# Fitting a minibinder around an exposed helix

How do you cover a greasy patch whose edges are polar? On a phage tail assembly chaperone from Ktedonobacterales, one helix presents leucine and valine beside a glycine, with histidine, arginine and aspartate close by. A binder has to bury the hydrocarbon while leaving those polar neighbors with water or other partners.

The target sequence, possibly one domain of the protein: MSWQIIHRVLGLALVDTTFWQALQNDPRTALREGGFQLTEKEQEAFCNLPRNNLSELSQQLLESLPAE

The starting minibinder, 84 residues long: SIKLKKLLKFFKDYKKFIYLQHKNGGEVPKKDAKKFAKKAAKILKLWKGLKYPKDFDKLSDKEFDDVLEDIVFSIQDLLIKVLN

This is the structural model for those sequences.
């Protein structure tokens, strides 16, 4: 599990509005074009969780993906 | 508030760190990482009372990498909750 990569995605979304908007609209394309190599399960989490609010998305990612 | 003004000022440093990290595929040169960690640690002490080593140059590379990871996760959580 790569929490470091997930935190990098969230960090970029926090500082880069264009990337955040792309992640909201088409998360799989945004993650791929951003160069983030996530597992299928991690990509599904971004797709299946609400993306209207970065704080809520961050919280729900941490709750839905295993630590370690 | 003074805490918020300091956090907003720090956000410029956070943004610079994130873009440097992203440009380098997740890696940040140690010199830049230590500079960021010093600034972020001050913010985390002010906002959350967290205490970090005062001299990161005295840490081994592994010790610093562990501390940096904790700082980055903690500062990111703070920024998301306060500024988002």
């Amino acid at each position: 599990m790569s929490w470091q990569i997930i935190h990098r995605v969230l960090g970029l979304a926090l500082v880069d509005t264009t990337f955040w908007q792309a992640l909201q609209n088409d998360p799989r394309t945004a993650l791929r074009e951003g160069g983030f190599q996530l597992t299928e399960k991690e990509q599904e989490a971004f797709c299946n969780l609400p993306r209207n609010n970065l704080s809520e998305l961050s919280q729900q990612l941490l709750e839905s993906l295993p630590a370690e | 508030s003074i805490k918020l003004k300091k956090l907003l000022k720090f956000f410029k440093d956070y943004k610079k760190f994130i873009y440097l990290q992203h440009k380098n595929g997740g890696e940040v040169p140690k010199k830049d990482a230590k500079k960021f960690a010093k600034k972020a640690a001050k913010i985390l002490k002010l906002w959350k009372g967290l205490k970090y080593p005062k001299d990161f140059d005295k840490l081994s590379d592994k010790e610093f990498d562990d501390v940096l990871e904790d700082i980055v996760f903690s500062i990111q959580d703070l920024l998301i909750k306060v500024l988002n």

The binder's first helix lies across target Gly11, Leu12, Leu14 and Val15, while its third meets target His7, Leu14, Ser55 and Ser58. All structures and binding effects here are computed, not measured. Each step edits the best design so far, called the reference, and edits carry forward only when they produce a new reference.

## The patch around target Leu14 and Val15

Step 1 is F11Y+Y52F. Binder Phe11 rests against target Leu14 and Val15, while Tyr52, in a loop, has no lasting target contact. The pair yields a binder predicted to grip more firmly than the start, and it becomes the reference. Tyr11 stays against Val15 and hydrogen-bonds to the backbone of target Leu14. That bond plausibly helps, though Phe52, still off the interface, could act through the fold.

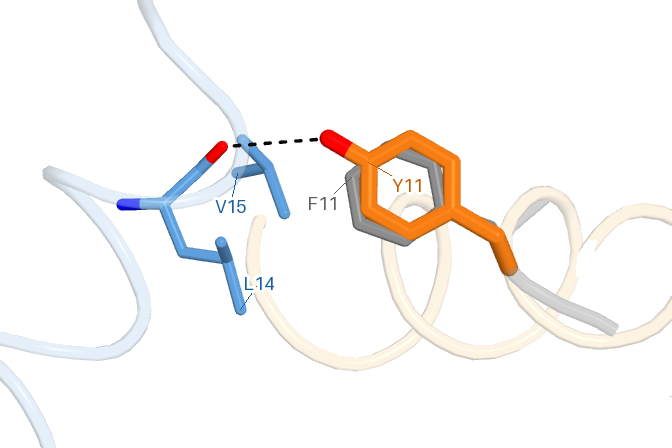
F11Y beside target Leu14 and Val15, with the old side chain gray, the new one orange and target residues blue. Each close-up shows one of several predicted models, with close polar atoms joined by dashes; the description keeps to bonds found in a majority of the models.

Step 2, Y14L+F73K, replaces two binder rings: Tyr14, on target Leu14 and Val15, and Phe73, on target His7. This likely makes for a far looser binder than the reference. No reliable bound arrangement emerges. Losing two broad packing surfaces may be the cause.

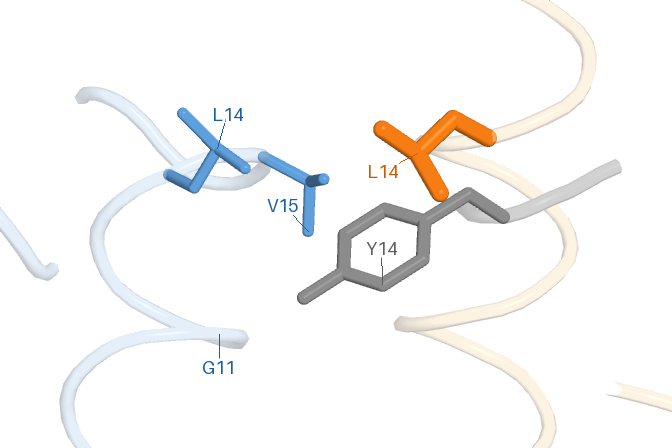
Y14L with target Gly11, Leu14 and Val15.

Step 3 brings I18E+F73Y. Binder Ile18 covers target Gly11, Leu12 and Val15, and Phe73 meets target His7. With these edits, the modelled complex weakens sharply and its geometry becomes uncertain. Burying a carboxylate against hydrocarbon is costly, which makes Glu18 a suspect without clearing Tyr73.

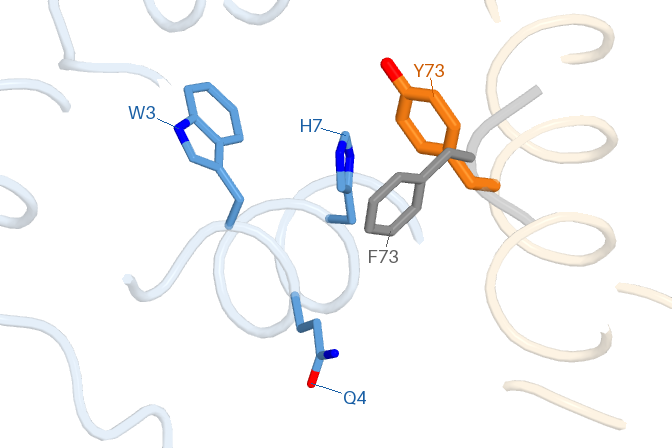
F73Y with target Trp3, Gln4 and His7.

Step 4 is Y14R+Y19P. Both binder tyrosines touch target Val15; Tyr14 also reaches Leu14, while Tyr19 contacts Leu12 and hydrogen-bonds to Asp16. The resulting binder is predicted to grip far less firmly, with no dependable placement. Proline may distort the first helix, and arginine would bring charge to a nonpolar surface.

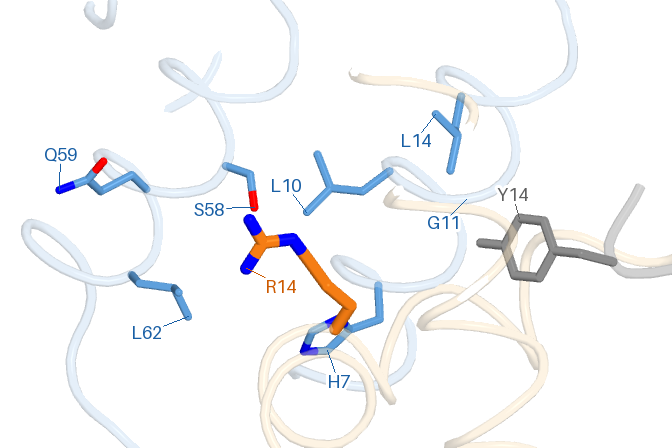
Y14R laid onto the earlier design's pose, with target His7, Leu10, Gly11, Leu14, Ser58, Gln59 and Leu62.

Step 5, Y11I+I18W, changes binder Tyr11, with its bond to the target backbone, and Ile18, over target Gly11. The expected result is a much looser binder. Its contacts cannot be trusted, but isoleucine lacks the bonding hydroxyl, and tryptophan may be too bulky for this spot.

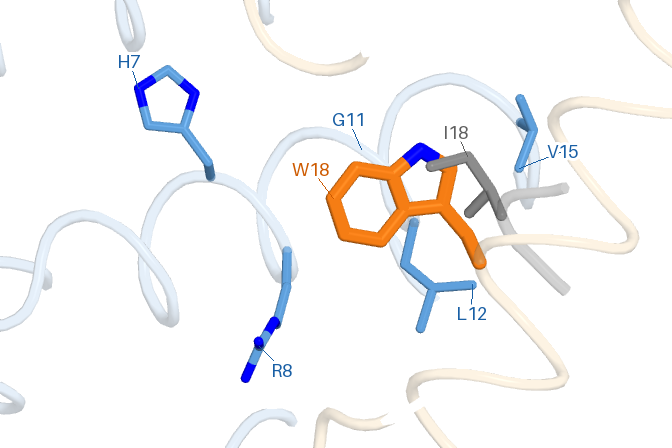
I18W with target His7, Arg8, Gly11, Leu12 and Val15.

Step 6, Y14L+Q21D, revisits binder Tyr14 on the nonpolar patch, along with Gln21, which leans on target Arg8. Owing to the pair, the computed complex weakens. Asp21 forms a salt bridge with Arg8, but the new leucine retains only target Val15, and binder Leu79 loses target Leu14. The bridge apparently cannot repay the lost packing. Since Y14L fares worse in step 2, its partner edit also seems to matter.

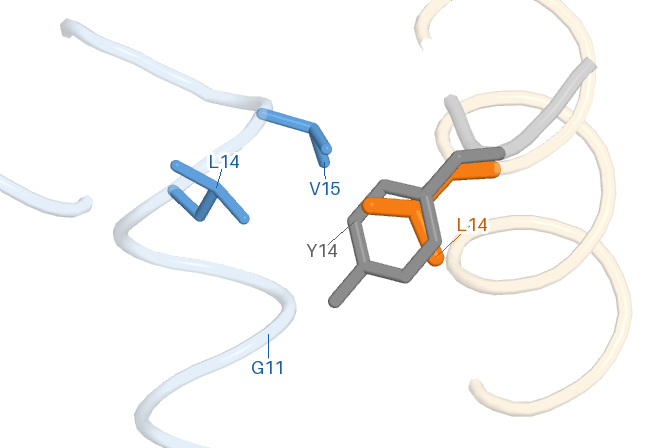
Y14L beside target Gly11, Leu14 and Val15.

## The flanks of the patch

Step 7 is L79R+I80L. Both original binder residues touch target Leu14, and Ile80 also reaches Leu54, Ser55 and Ser58. The edits yield a far weaker predicted grip. Arg79 lies against Leu14 and bonds to its backbone, while binder Tyr11 loses its own bond there and its Val15 contact. Leu80 misses Ser58. Arginine may be displacing Tyr11, a reminder that a new hydrogen bond can cost an existing one.

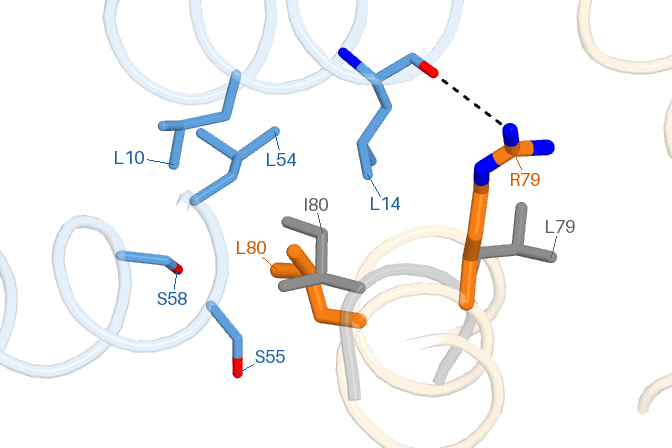
L79R+I80L with target Leu10, Leu14, Leu54, Ser55 and Ser58.

Step 8, Y19R+I80V, alters binder Tyr19, on target Leu12, Val15 and Asp16, and Ile80, which stretches from target Leu14 to Ser58. This likely makes the binder looser. Arg19 bonds to the Val15 backbone but makes no salt bridge with Asp16. Val80 falls short of Ser58, and binder Ile18 loses Leu12, so thinner packing is a reasonable explanation.

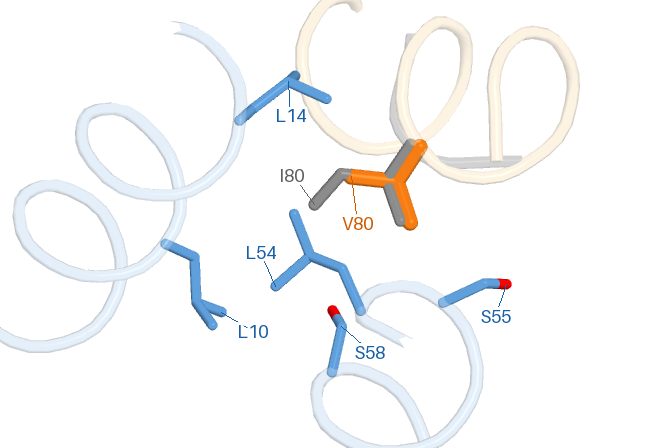
I80V with target Leu10, Leu14, Leu54, Ser55 and Ser58.

Step 9 applies I18M+Q21R where binder Ile18 covers target Gly11, Leu12 and Val15, and Gln21 meets target Arg8. The predicted complex weakens. Met18 keeps Gly11 and Val15 but loses Leu12, while Arg21 remains against Arg8. A poorer shape match, neighboring positive charges or both could be responsible.

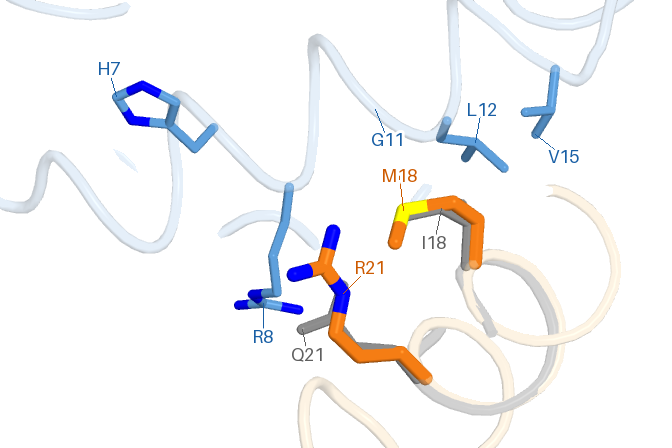
I18M+Q21R with target His7, Arg8, Gly11, Leu12 and Val15.

Step 10 is Y14H+Q76M. Binder Tyr14 covers target Leu14 and Val15. Gln76 touches target Leu10 and hydrogen-bonds to both the side chain and backbone of His7. The variant is computed to hold far less firmly and finds no convincing position. Methionine cannot replace those bonds, and histidine is smaller and more polar than tyrosine, so either could contribute.

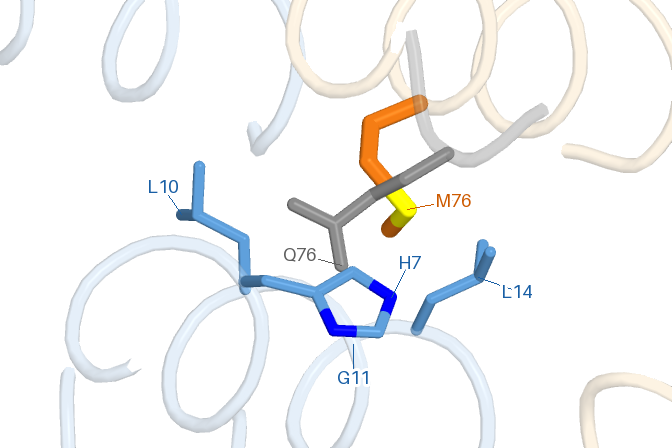
Q76M with target His7, Leu10, Gly11 and Leu14.

Step 11, G26E+E69A, moves outward, to where binder Gly26 grazes target Arg8 and Glu69 grazes target Gln4. The likely result is a looser binder. Neither replacement keeps a steady target contact. Such faint interactions explain little, though the loop may benefit from glycine's flexibility.

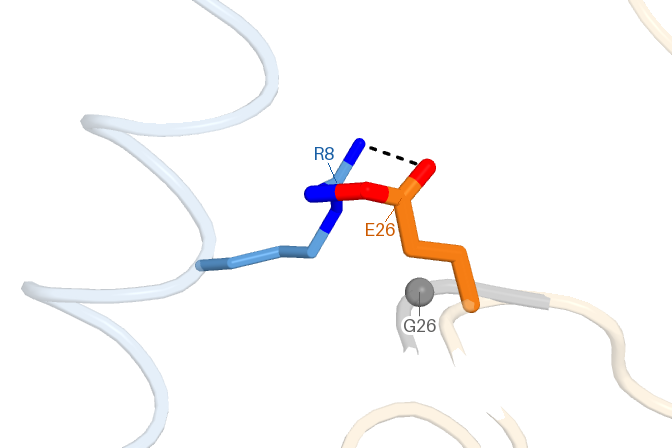
G26E with target Arg8.

## Around target Leu12

Step 12 combines I18E+L79Y. Binder Ile18 sits over target Gly11, Leu12 and Val15, with Leu79 on target Leu14. Through these edits the modelled complex weakens greatly, leaving no trustworthy arrangement. Glu18 has now fared badly with two different partners, strengthening the inference that charge is unwelcome here.

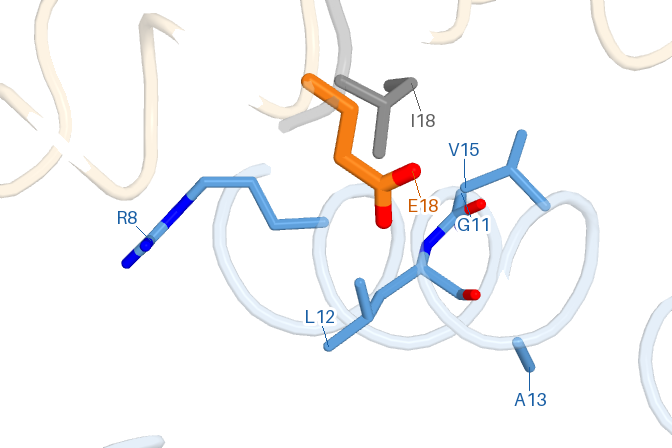
I18E laid onto the earlier design's pose, with target Arg8, Gly11, Leu12, Ala13 and Val15.

Step 13 is Y19K+H22Y. Binder Tyr19 spans target Leu12, Val15 and Asp16, and His22 nestles against target Leu12, Gly34 and Phe36. The pair gives a weaker predicted grip. Tyr22 keeps those neighbors and adds a bond to the Gly34 backbone, but Lys19 makes no lasting contact, and binder Gln76 loses its packing against target His7. As in step 8, a positive charge seems a poor substitute for the Tyr19 ring.

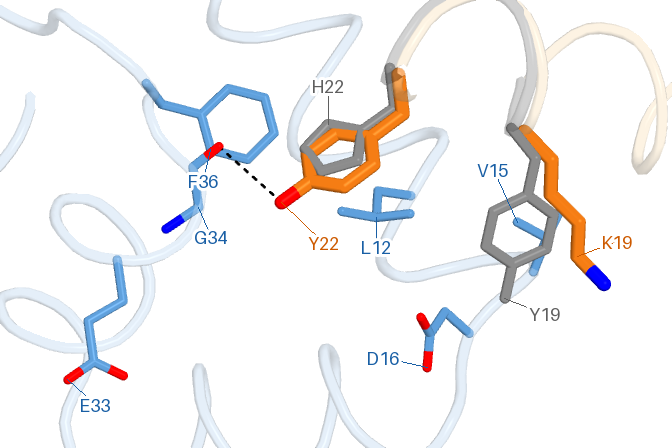
Y19K+H22Y with target Leu12, Val15, Asp16, Glu33, Gly34 and Phe36.

Step 14, I18N+H22V, changes two binder residues that share target Leu12, Ile18 and His22. It likely makes the binder far looser, and the bound geometry is unresolved. Even an uncharged polar group may be costly at position 18, while valine may be too short to fill the space of His22.

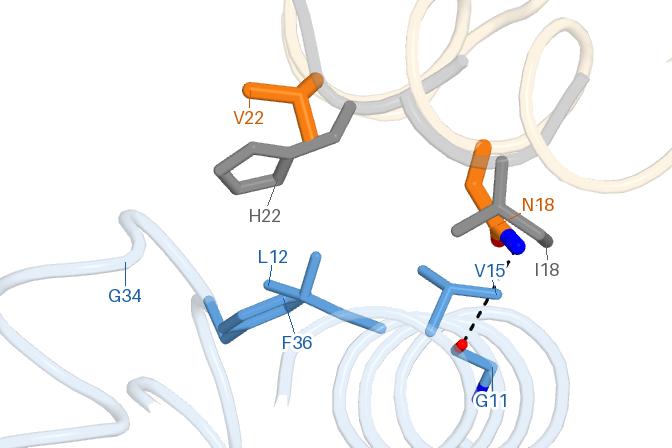
I18N+H22V with target Gly11, Leu12, Val15, Gly34 and Phe36.

## The third helix and the rim

Step 15 is L68F+N84S. Binder Leu68 has no regular target contact, and the terminal Asn84 only brushes target Leu14 and Leu54. Owing to the pair, the predicted complex strengthens, making this the reference. Ser84 settles against Leu54, and binder Tyr11 gains packing against Leu14. The smaller terminus may fit better, or Phe68, still away from the target, may adjust the binder's helices.

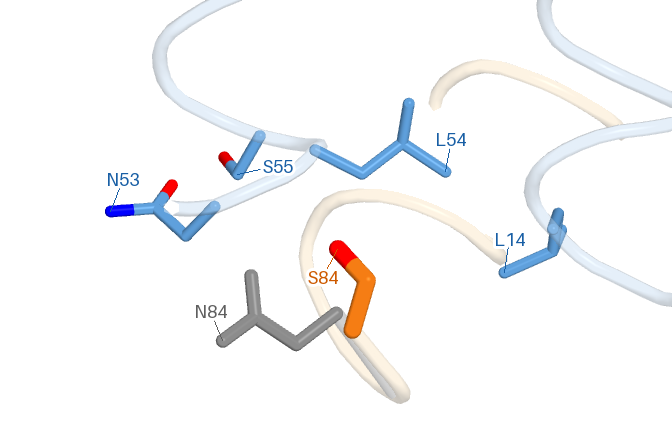
N84S with target Leu14, Asn53, Leu54 and Ser55.

Step 16 brings E69Y+S74L. In this reference, binder Glu69 hydrogen-bonds to target Gln4, while Ser74 has no steady target partner. The edits yield a binder expected to grip about as firmly, so the reference stays. Tyr69 rests against Gln4, Leu74 remains off the interface, and binder Leu79 loses target Leu14. The changes may cancel, or each may matter little.

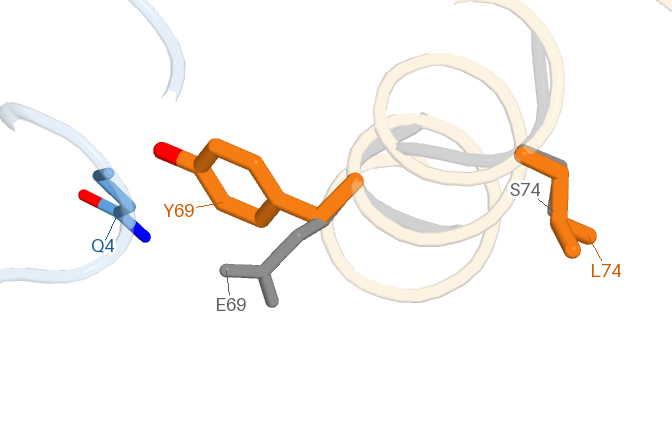
E69Y+S74L with target Gln4.

Step 17 is E27K+Q76N. Binder Glu27 lies in a loop without lasting target contact. Gln76 presses against target His7 and Leu10, bonding to the His7 side chain and the backbones of His7 and Gly11. The pair likely makes a tighter binder, which becomes the reference. Asn76 keeps only the bonds to His7, and Lys27 finds no steady partner. Binder Glu69 and Leu79 also lose target Gln4 and Leu14, respectively. The contacts do not explain the gain, though a shorter amide may cost less to immobilize, and the charge reversal could act at a distance.

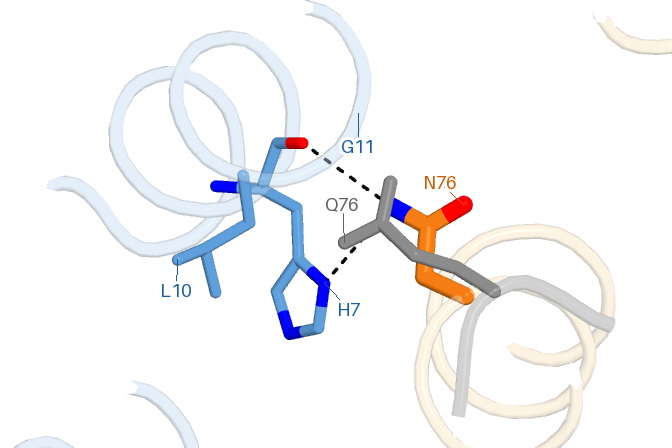
Q76N with target His7, Leu10 and Gly11.

Step 18, Q21L+H22F, replaces binder Gln21, beside target Arg8, and His22, against target Leu12, Gly34 and Phe36. The computed complex weakens. Both new side chains keep the same neighbors, but binder Asn76 loses its bond to the side chain of target His7. A small shift across the interface may be responsible.

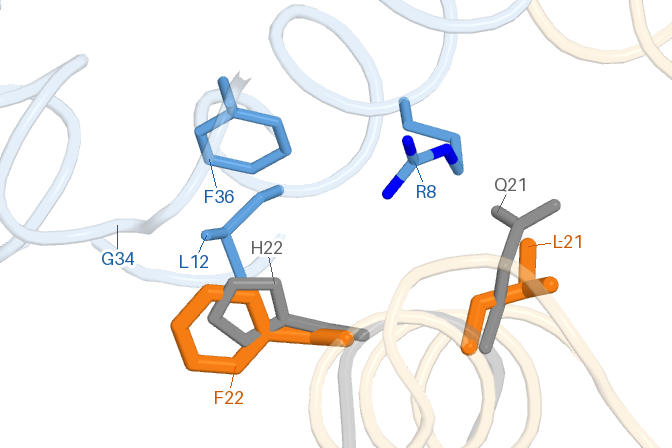
Q21L+H22F with target Arg8, Leu12, Gly34 and Phe36.

## The whole interface

The best design comes from step 17 and carries F11Y+E27K+Y52F+L68F+Q76N+N84S. It is predicted to bind far better than the start, with a confidently modelled interface.

Its sequence: SIKLKKLLKFYKDYKKFIYLQHKNGGKVPKKDAKKFAKKAAKILKLWKGLKFPKDFDKLSDKEFDDVFEDIVFSINDLLIKVLS

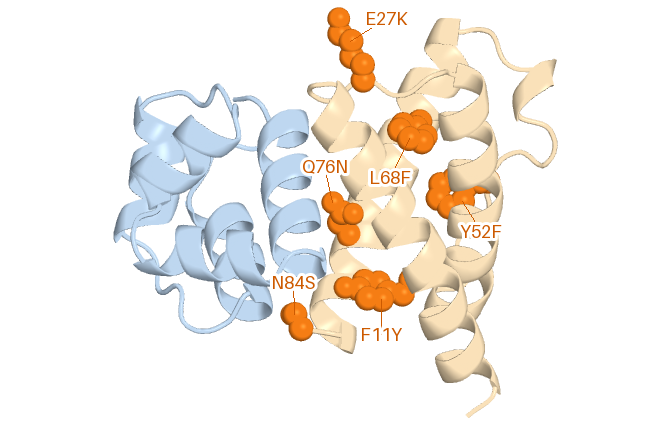
The final complex, with the target pale blue, the binder pale orange and side chains that differ from the start as orange spheres.

Because every edit comes paired, preferences at single positions remain inferences. On the binder's first helix, the predictions favor a branched, nonpolar Ile18 over target Gly11, Leu12 and Val15, surrounded by tyrosines. Tyr14 covers target Leu14 and Val15, while Tyr11 and Tyr19 combine packing with hydrogen bonds to the Leu14 backbone and Asp16, respectively. Binder Lys15, never edited, also touches Val15. At the rim, they favor keeping polar Gln21 beside target Arg8 and His22 against Leu12, Gly34 and Phe36.

On the third helix, the predictions favor an aromatic Phe73 against target Trp3, Gln4 and His7, a short amide at position 76 bonding to His7, and Ile80 reaching target Leu14, Leu54, Ser55 and Ser58. Just beyond it, a small Ser84 meets Leu54.

They disfavor charge, polarity or extra bulk at binder position 18, replacing the tyrosines at 14 and 19, proline within the first helix, and an arginine at 79 that may compete with Tyr11. In these models, a new salt bridge or hydrogen bond does not rescue a design that gives up packing on the central patch.